# Substitutions in a minibinder against an Anastrepha odorant-binding protein

The target was general odorant-binding protein 56h-like, from Anastrepha.

Target sequence: MRLLQRHHVINSAELVLLLAKSAIIDAATLEMLNNCREENNVSEKELGQYMANKLDAADSTHNFKCFVKCTIEKFGFYKNNMLDEVLATKFIMDNAKDKQSNVESVKDVIKKCNQMKGADACDTASQIVSCFVKAELKVFQ

Starting binder: MTLEEVAATAKDPEAFKEAAAAYEEELEKRLDEEDSEETRKDLEQLYLLQIYRGMFIQPGSNQ

Backbone model:
């Protein structure tokens, strides 16, 4: 152990408590995001620069675009260079602020954004995500 | 402040923005005082949380 390192290790009981305190994100989701970051060589500094510059995923680096593709693939609603309409709609509605939100608006945006084409597979994924984020659907407001 | 405290505000855009900014400032100050791997990892997790939230929980709120 290094002198200046924290010795905290997350065990099973602490993981359960973390999940109970975070209704939106859990330790497994953070681990998956970090795995995608490592697989695509996205540094902590690059993440910080993305956040500081308020960059759109479509205007980011190639490595960050591949990180985006990795995350949506691992969530299970993105394959064949497009959002799976059924699974992506379910994922979005499960995260919606109001469960009575208009699902047809979500499906329409997914269909629209699935028409995006990039220079490569990573760019395509980033343009689809950027399109969806820019829609600012009422279900999130 | 902890990452869990920031994550707990994720459904409230203004509370999350304030909490994330405050925690980031705290971590940056720690990093300026002592460049440690632990602090860098904490900052990485905060950025991942912000990115995830901005893409999937409240799209467009990470302006």
């Amino acid at each position: 152990m290094r002198l200046l390192q924290r010795h905290h290790v997350i065990n099973s009981a602490e993981l359960v408590l973390l999940l109970a305190k975070s209704a939106i994100i859990d330790a497994a989701t953070l681990e998956m995001l970090n795995n995608c970051r490592e697989e695509n060589n996205v540094s902590e500094k690059e993440l910080g620069q993305y956040m500081a510059n308020k960059l759109d995923a479509a205007d980011s680096t190639h490595n960050f675009k591949c990180f985006v593709k990795c995350t949506i693939e691992k969530f299970g609603f993105y394959k064949n260079n497009m959002l799976d309409e059924v699974l992506a709609t379910k994922f979005i509605m499960d995260n919606a602020k109001d469960k009575q939100s208009n699902v047809e608006s979500v499906k329409d945006v997914i269909k629209k954004c699935n028409q995006m084409k990039g220079a490569d597979a990573c760019d395509t994924a980033s343009q689809i995500v950027s399109c969806f984020v820019k829609a600012e659907l009422k279900v999130f407001q | 402040m902890t990452l869990e405290e920031v994550a707990a505000t994720a459904k409230d855009p203004e509370a999350f923005k304030e909490a994330a900014a405050a925690y980031e400032e705290e971590l940056e100050k720690r990093l300026d005082e002592e460049d440690s791997e632990e602090t860098r990892k904490d900052l990485e997790q905060l950025y991942l949380l912000q990115i995830y939230r901005g893409m999937f929980i409240q799209p467009g709120s990470n302006q």

All structures were generated by a model, and all effects on binding were computed from them, not measured.

1. Y52→M replaced a tyrosine in the binder's third helix that lay against target I25, T29, L33 and F75. The mutant was predicted to bind worse and was dropped. It could not be placed reliably on the target, perhaps because a thin, flexible methionine fills this largely hydrophobic site less well than a ring.

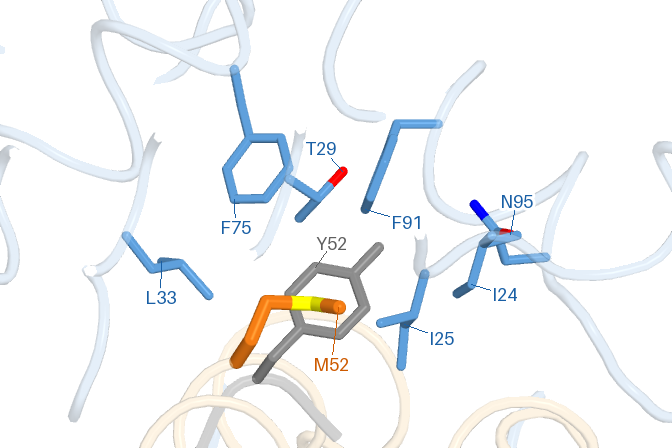
Y52→M near target I25, T29, L33 and F75, with the old side chain gray, the new one orange and target residues blue, as in all close-ups. Throughout, dashed lines are the polar contacts of just the one model drawn; only those that persist from model to model count as bonds in the text.

2. E34→H, L48→I, L49→F and N62→D were made together. L48 had contacted target L33, N34, L47 and F67, and L49 target I25. In the binder's loops, N62 had grazed target M51 and E34 had no steady partner. Predicted binding was reduced, and the parent sequence was kept. The pose was uncertain, and although reshaping the leucines may have spoiled their fit, no single substitution could be blamed.

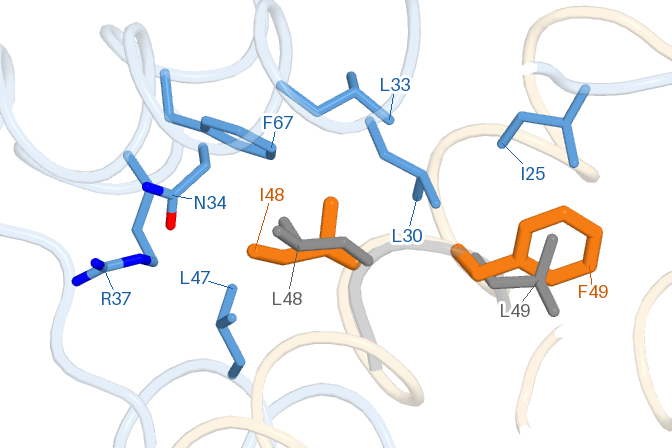
L48→I and L49→F, overlaid on the parent's pose, near target I25, L33, N34, L47 and F67.

3. E34→I changed only the loop glutamate, which had no lasting contact with the target. This was predicted to be severely damaging and was discarded. No dependable pose emerged. The contacts offered no explanation, though a branched, hydrophobic residue might have disturbed the binder's own loop.

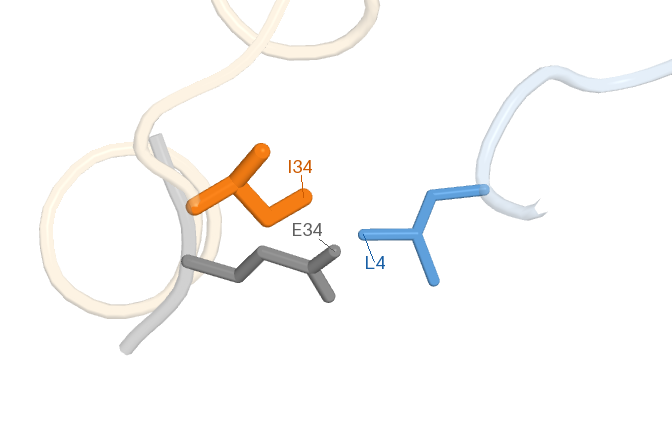
E34→I, overlaid on the parent's pose, with target L4.

4. The next mutant combined T39→A, R40→H, Q45→D and Q58→A. R40 had formed a salt bridge with target E44, Q45 had brushed target L30, and Q58 had hydrogen-bonded to the backbone of target F140. T39 had no regular partner. The mutant was predicted to bind far better and became the parent sequence. H40 lay against target E44 and hydrogen-bonded to it, D45 hydrogen-bonded to target N34, and neither alanine made steady contact. Binder L48 also reached target R37, while the binder's own E44 came close to the like-charged target E44. The shorter polar side chains may have let the helix seat more snugly, but the credit belonged to the set.

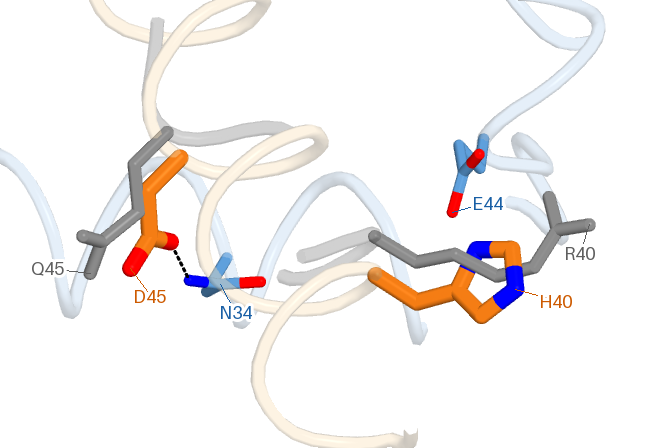
R40→H and Q45→D with target N34 and E44.

5. L43→R, Y47→T, Y52→N and F56→V all fell in the third helix. L43 had only skimmed target E44, but Y47 had covered target E44, L47, G48 and M51, Y52 target I25, T29, L33 and F75, and F56 target I72 and F91. A much weaker binder was expected, so the parent sequence stayed. The model found no convincing pose. Shrinking three aromatic residues at once probably removed too much buried surface, though their separate effects were unresolved.

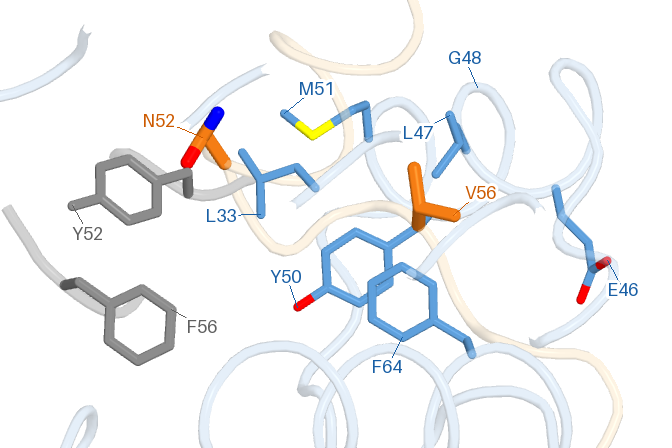
Y52→N and F56→V, overlaid on the parent's pose, with target residues including L33, L47, Y50, M51 and F64.

6. R53→Y replaced a third-helix arginine that had no consistent target contact. It was expected to enhance affinity and was carried forward. The tyrosine made only glancing contact with target I24, which hardly accounted for the result.

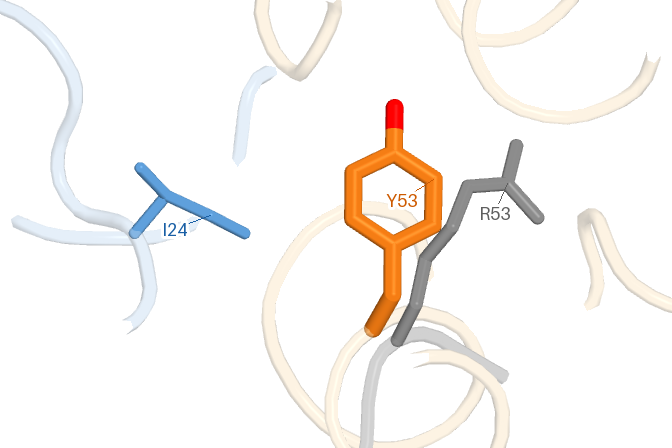
R53→Y beside target I24.

7. F56→L removed the ring that sat among target I72, F75, F77 and F91. Predicted binding was essentially unchanged, and phenylalanine was retained. Leucine reached the same residues, although binder M55 lost contact with target F64. This hydrophobic pocket apparently did not require an aromatic occupant.

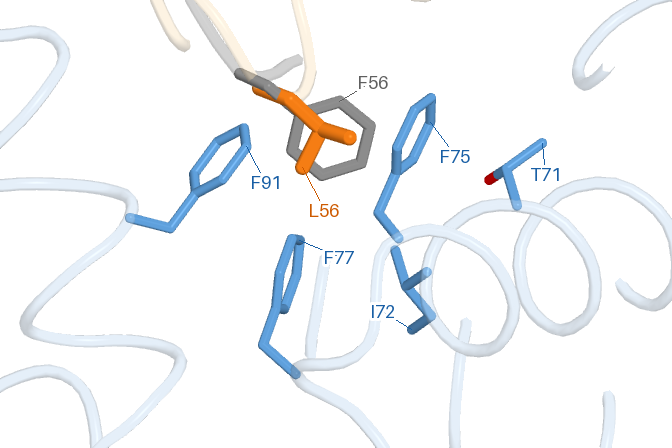
F56→L among target I72, F75, F77 and F91.

8. H40→E exchanged the histidine that rested on target E44 and hydrogen-bonded to it. The substitution was expected to reduce affinity and was not adopted. The new glutamate scarcely met target E44, as would be likely if the two negative charges repelled each other.

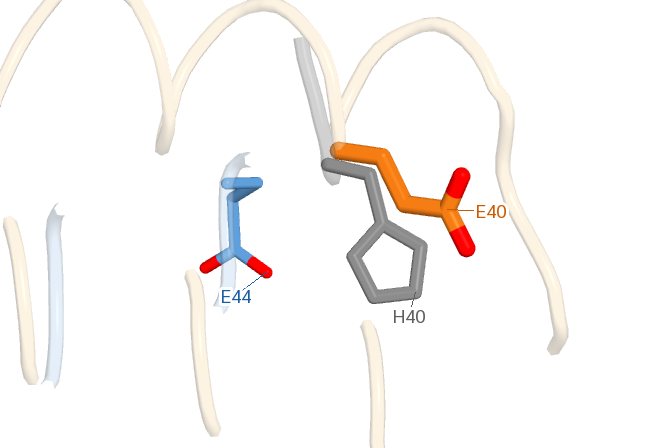
H40→E beside target E44.

9. Y53→E put an acid in place of the tyrosine that grazed target I24. This mutant was predicted to bind worse and was set aside. E53 had no steady contact. The hydrogen bond from binder K41 to target N34 was lost, as was the contact of binder I51 with target L47, while binder L43 and N62 settled against target E44 and M51, respectively. These scattered changes suggested a shift in how the binder sat.

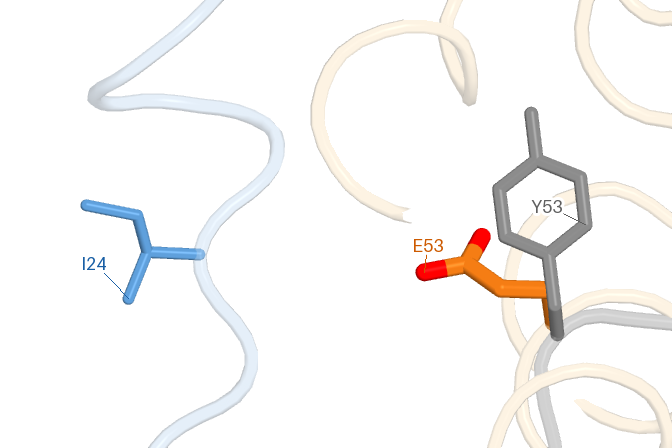
Y53→E beside target I24.

10. Y53→L replaced the same tyrosine, at the edge of target I24, with an aliphatic residue. Predicted binding was sharply reduced, and tyrosine stayed. Leucine actually made fuller contact with target I24, so covering that residue could not explain the preference. Again binder L43 gained contact with target E44 and binder K41 lost its bond to target N34. Tyrosine may have helped position the helix in a way that arginine, glutamate and leucine did not.

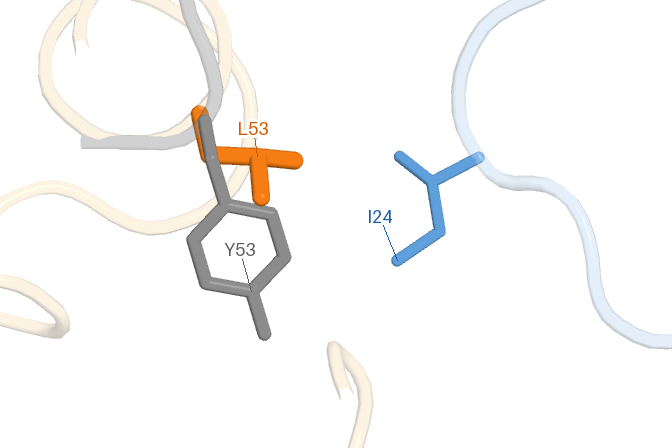
Y53→L beside target I24.

11. G60→W added a large side chain to the binder's C-terminal loop, where glycine had lightly touched target V133. It was predicted to be damaging and was rejected. The tryptophan lay against target I92, F132 and F140, but binder P59 lost target V133. The added contacts may not have repaid the cost of rearranging a loop that relied on glycine's flexibility.

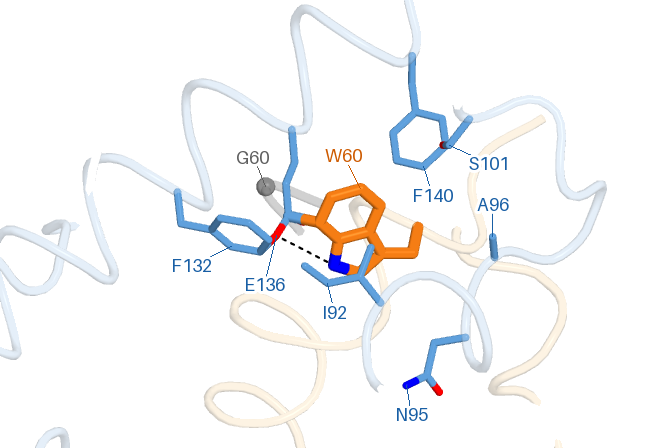
G60→W near target I92, F132 and F140, with the parent binder overlaid on the mutant's pose.

12. K11→F altered a loop residue in marginal contact with target K97. The change was predicted to be tolerated, without clear gain, so lysine was kept. Phenylalanine made equally little contact, suggesting a peripheral position.

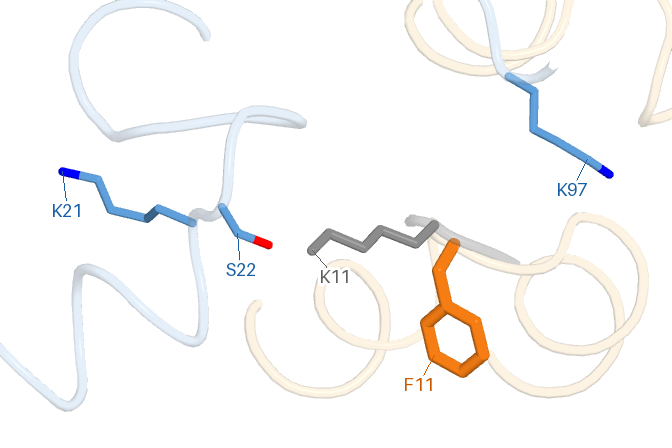
K11→F near target K21, S22 and K97.

13. L3→I changed a leucine in the first helix that leaned on target L30. Predicted binding stayed about the same, as did the parent sequence. Isoleucine kept that contact, and binder F56 lost target F75. Either aliphatic shape seemed adequate here.

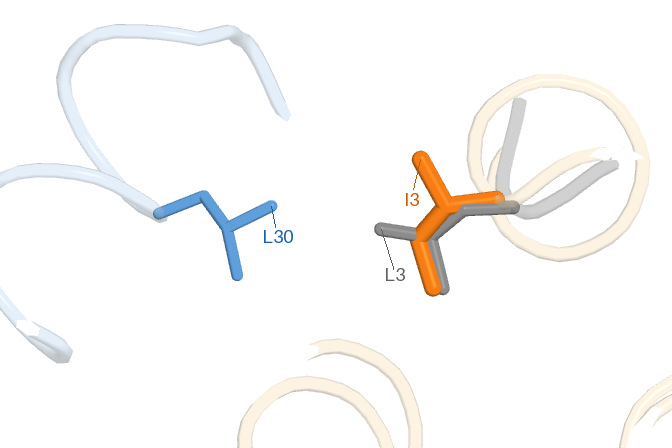
L3→I beside target L30.

14. L48→Y enlarged a residue surrounded by target L30, L33, N34, R37, L47 and F67. The mutant was predicted to bind far worse and was abandoned. Its placement was unreliable, most likely because a site already well filled by leucine had no room for a rigid ring and its hydroxyl.

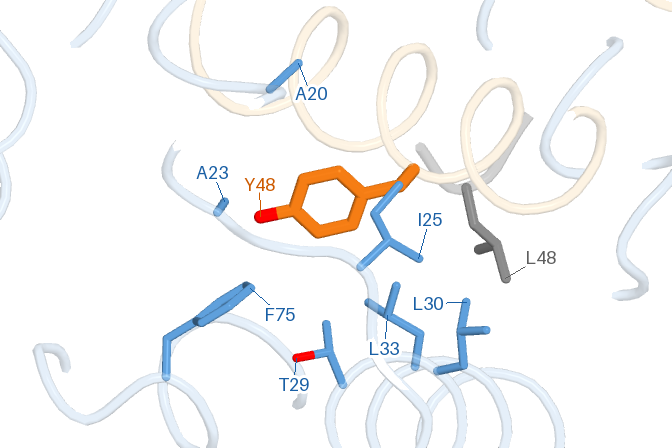
L48→Y with target residues including I25, T29, L30, L33 and F75.

15. I51→P was made in the middle of the third helix, where isoleucine nestled against target L47, Y50, M51 and F64. A large loss of affinity was predicted, and isoleucine remained. No well-defined complex was obtained. Proline lacks a backbone hydrogen-bond donor, so it probably distorted the main binding helix as well as giving up hydrophobic contact.

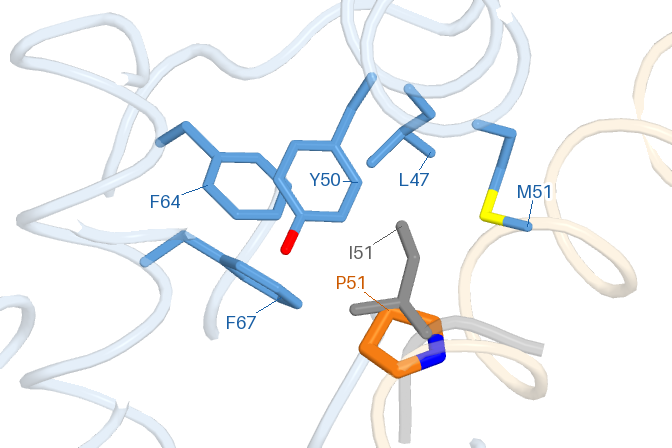
I51→P, overlaid on the parent's pose, among target L47, Y50, M51, F64 and F67.

16. H40→R, E44→D, Y47→H and F56→I were introduced together. H40 had hydrogen-bonded to target E44, and binder E44 had formed a salt bridge with target R37. Y47 had spanned target E44, L47, G48 and M51, and F56 had occupied the pocket of target I72, F75, F77 and F91. This was expected to be a far weaker binder and was not pursued. Its pose was unresolved. A shorter acid and a smaller, more polar ring could each have loosened the interface, but neither was tested alone.

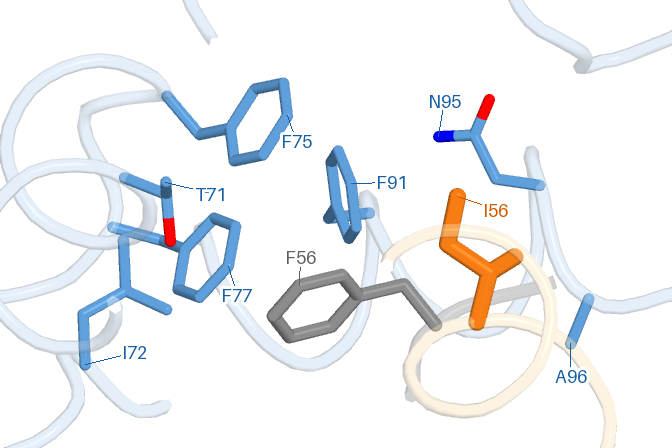
F56→I, overlaid on the parent's pose, near target I72, F75, F77 and F91.

17. F56→W enlarged the ring lying among target I72, F75, F77 and F91. Predicted binding was improved, and the substitution was kept. Tryptophan retained target I72, F77 and F91, gave up F75, and extended to V129 and F132, while binder M55 traded target V68 for V133. The larger ring probably filled a part of the pocket that neither phenylalanine nor leucine reached.

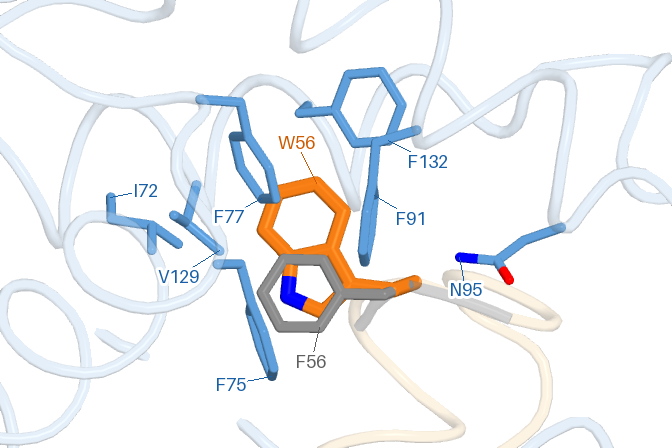
F56→W among target I72, F75, F77, F91, V129 and F132.

The best design carried T39→A, R40→H, Q45→D, R53→Y, F56→W and Q58→A. It had a confidently modelled interface and was predicted to bind far better than the starting binder.

Final binder: MTLEEVAATAKDPEAFKEAAAAYEEELEKRLDEEDSEEAHKDLEDLYLLQIYYGMWIAPGSNQ

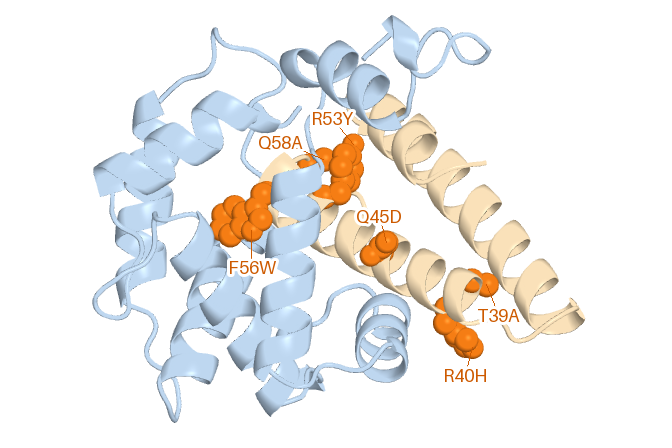
The final complex, with the target pale blue, the binder pale orange and side chains that differ from the start shown as orange spheres.

For this target, the predictions favored an unbroken helix with a hydrophobic face formed by binder Y47, L48, I51, Y52, M55 and W56. Position 48, against target L33, L47 and F67, suited leucine over tyrosine, whereas position 52, against target I25, L33 and F75, suited tyrosine over methionine. Position 56 accepted leucine or phenylalanine but did best with tryptophan, which reached target V129 and F132. Tyrosine was also preferred at 53, for reasons the contacts left unclear.

At the polar end of the helix, the favored design paired binder H40 with target E44, binder E44 with target R37, and binder K41 and D45 with target N34, although only position 40 was changed on its own. Binder positions 3 and 11 accepted the substitutions tried. The predictions argued against an acid at 40, proline at 51, shrinking several interface aromatics together, and placing isoleucine at 34 or tryptophan at 60 in the binder's loops.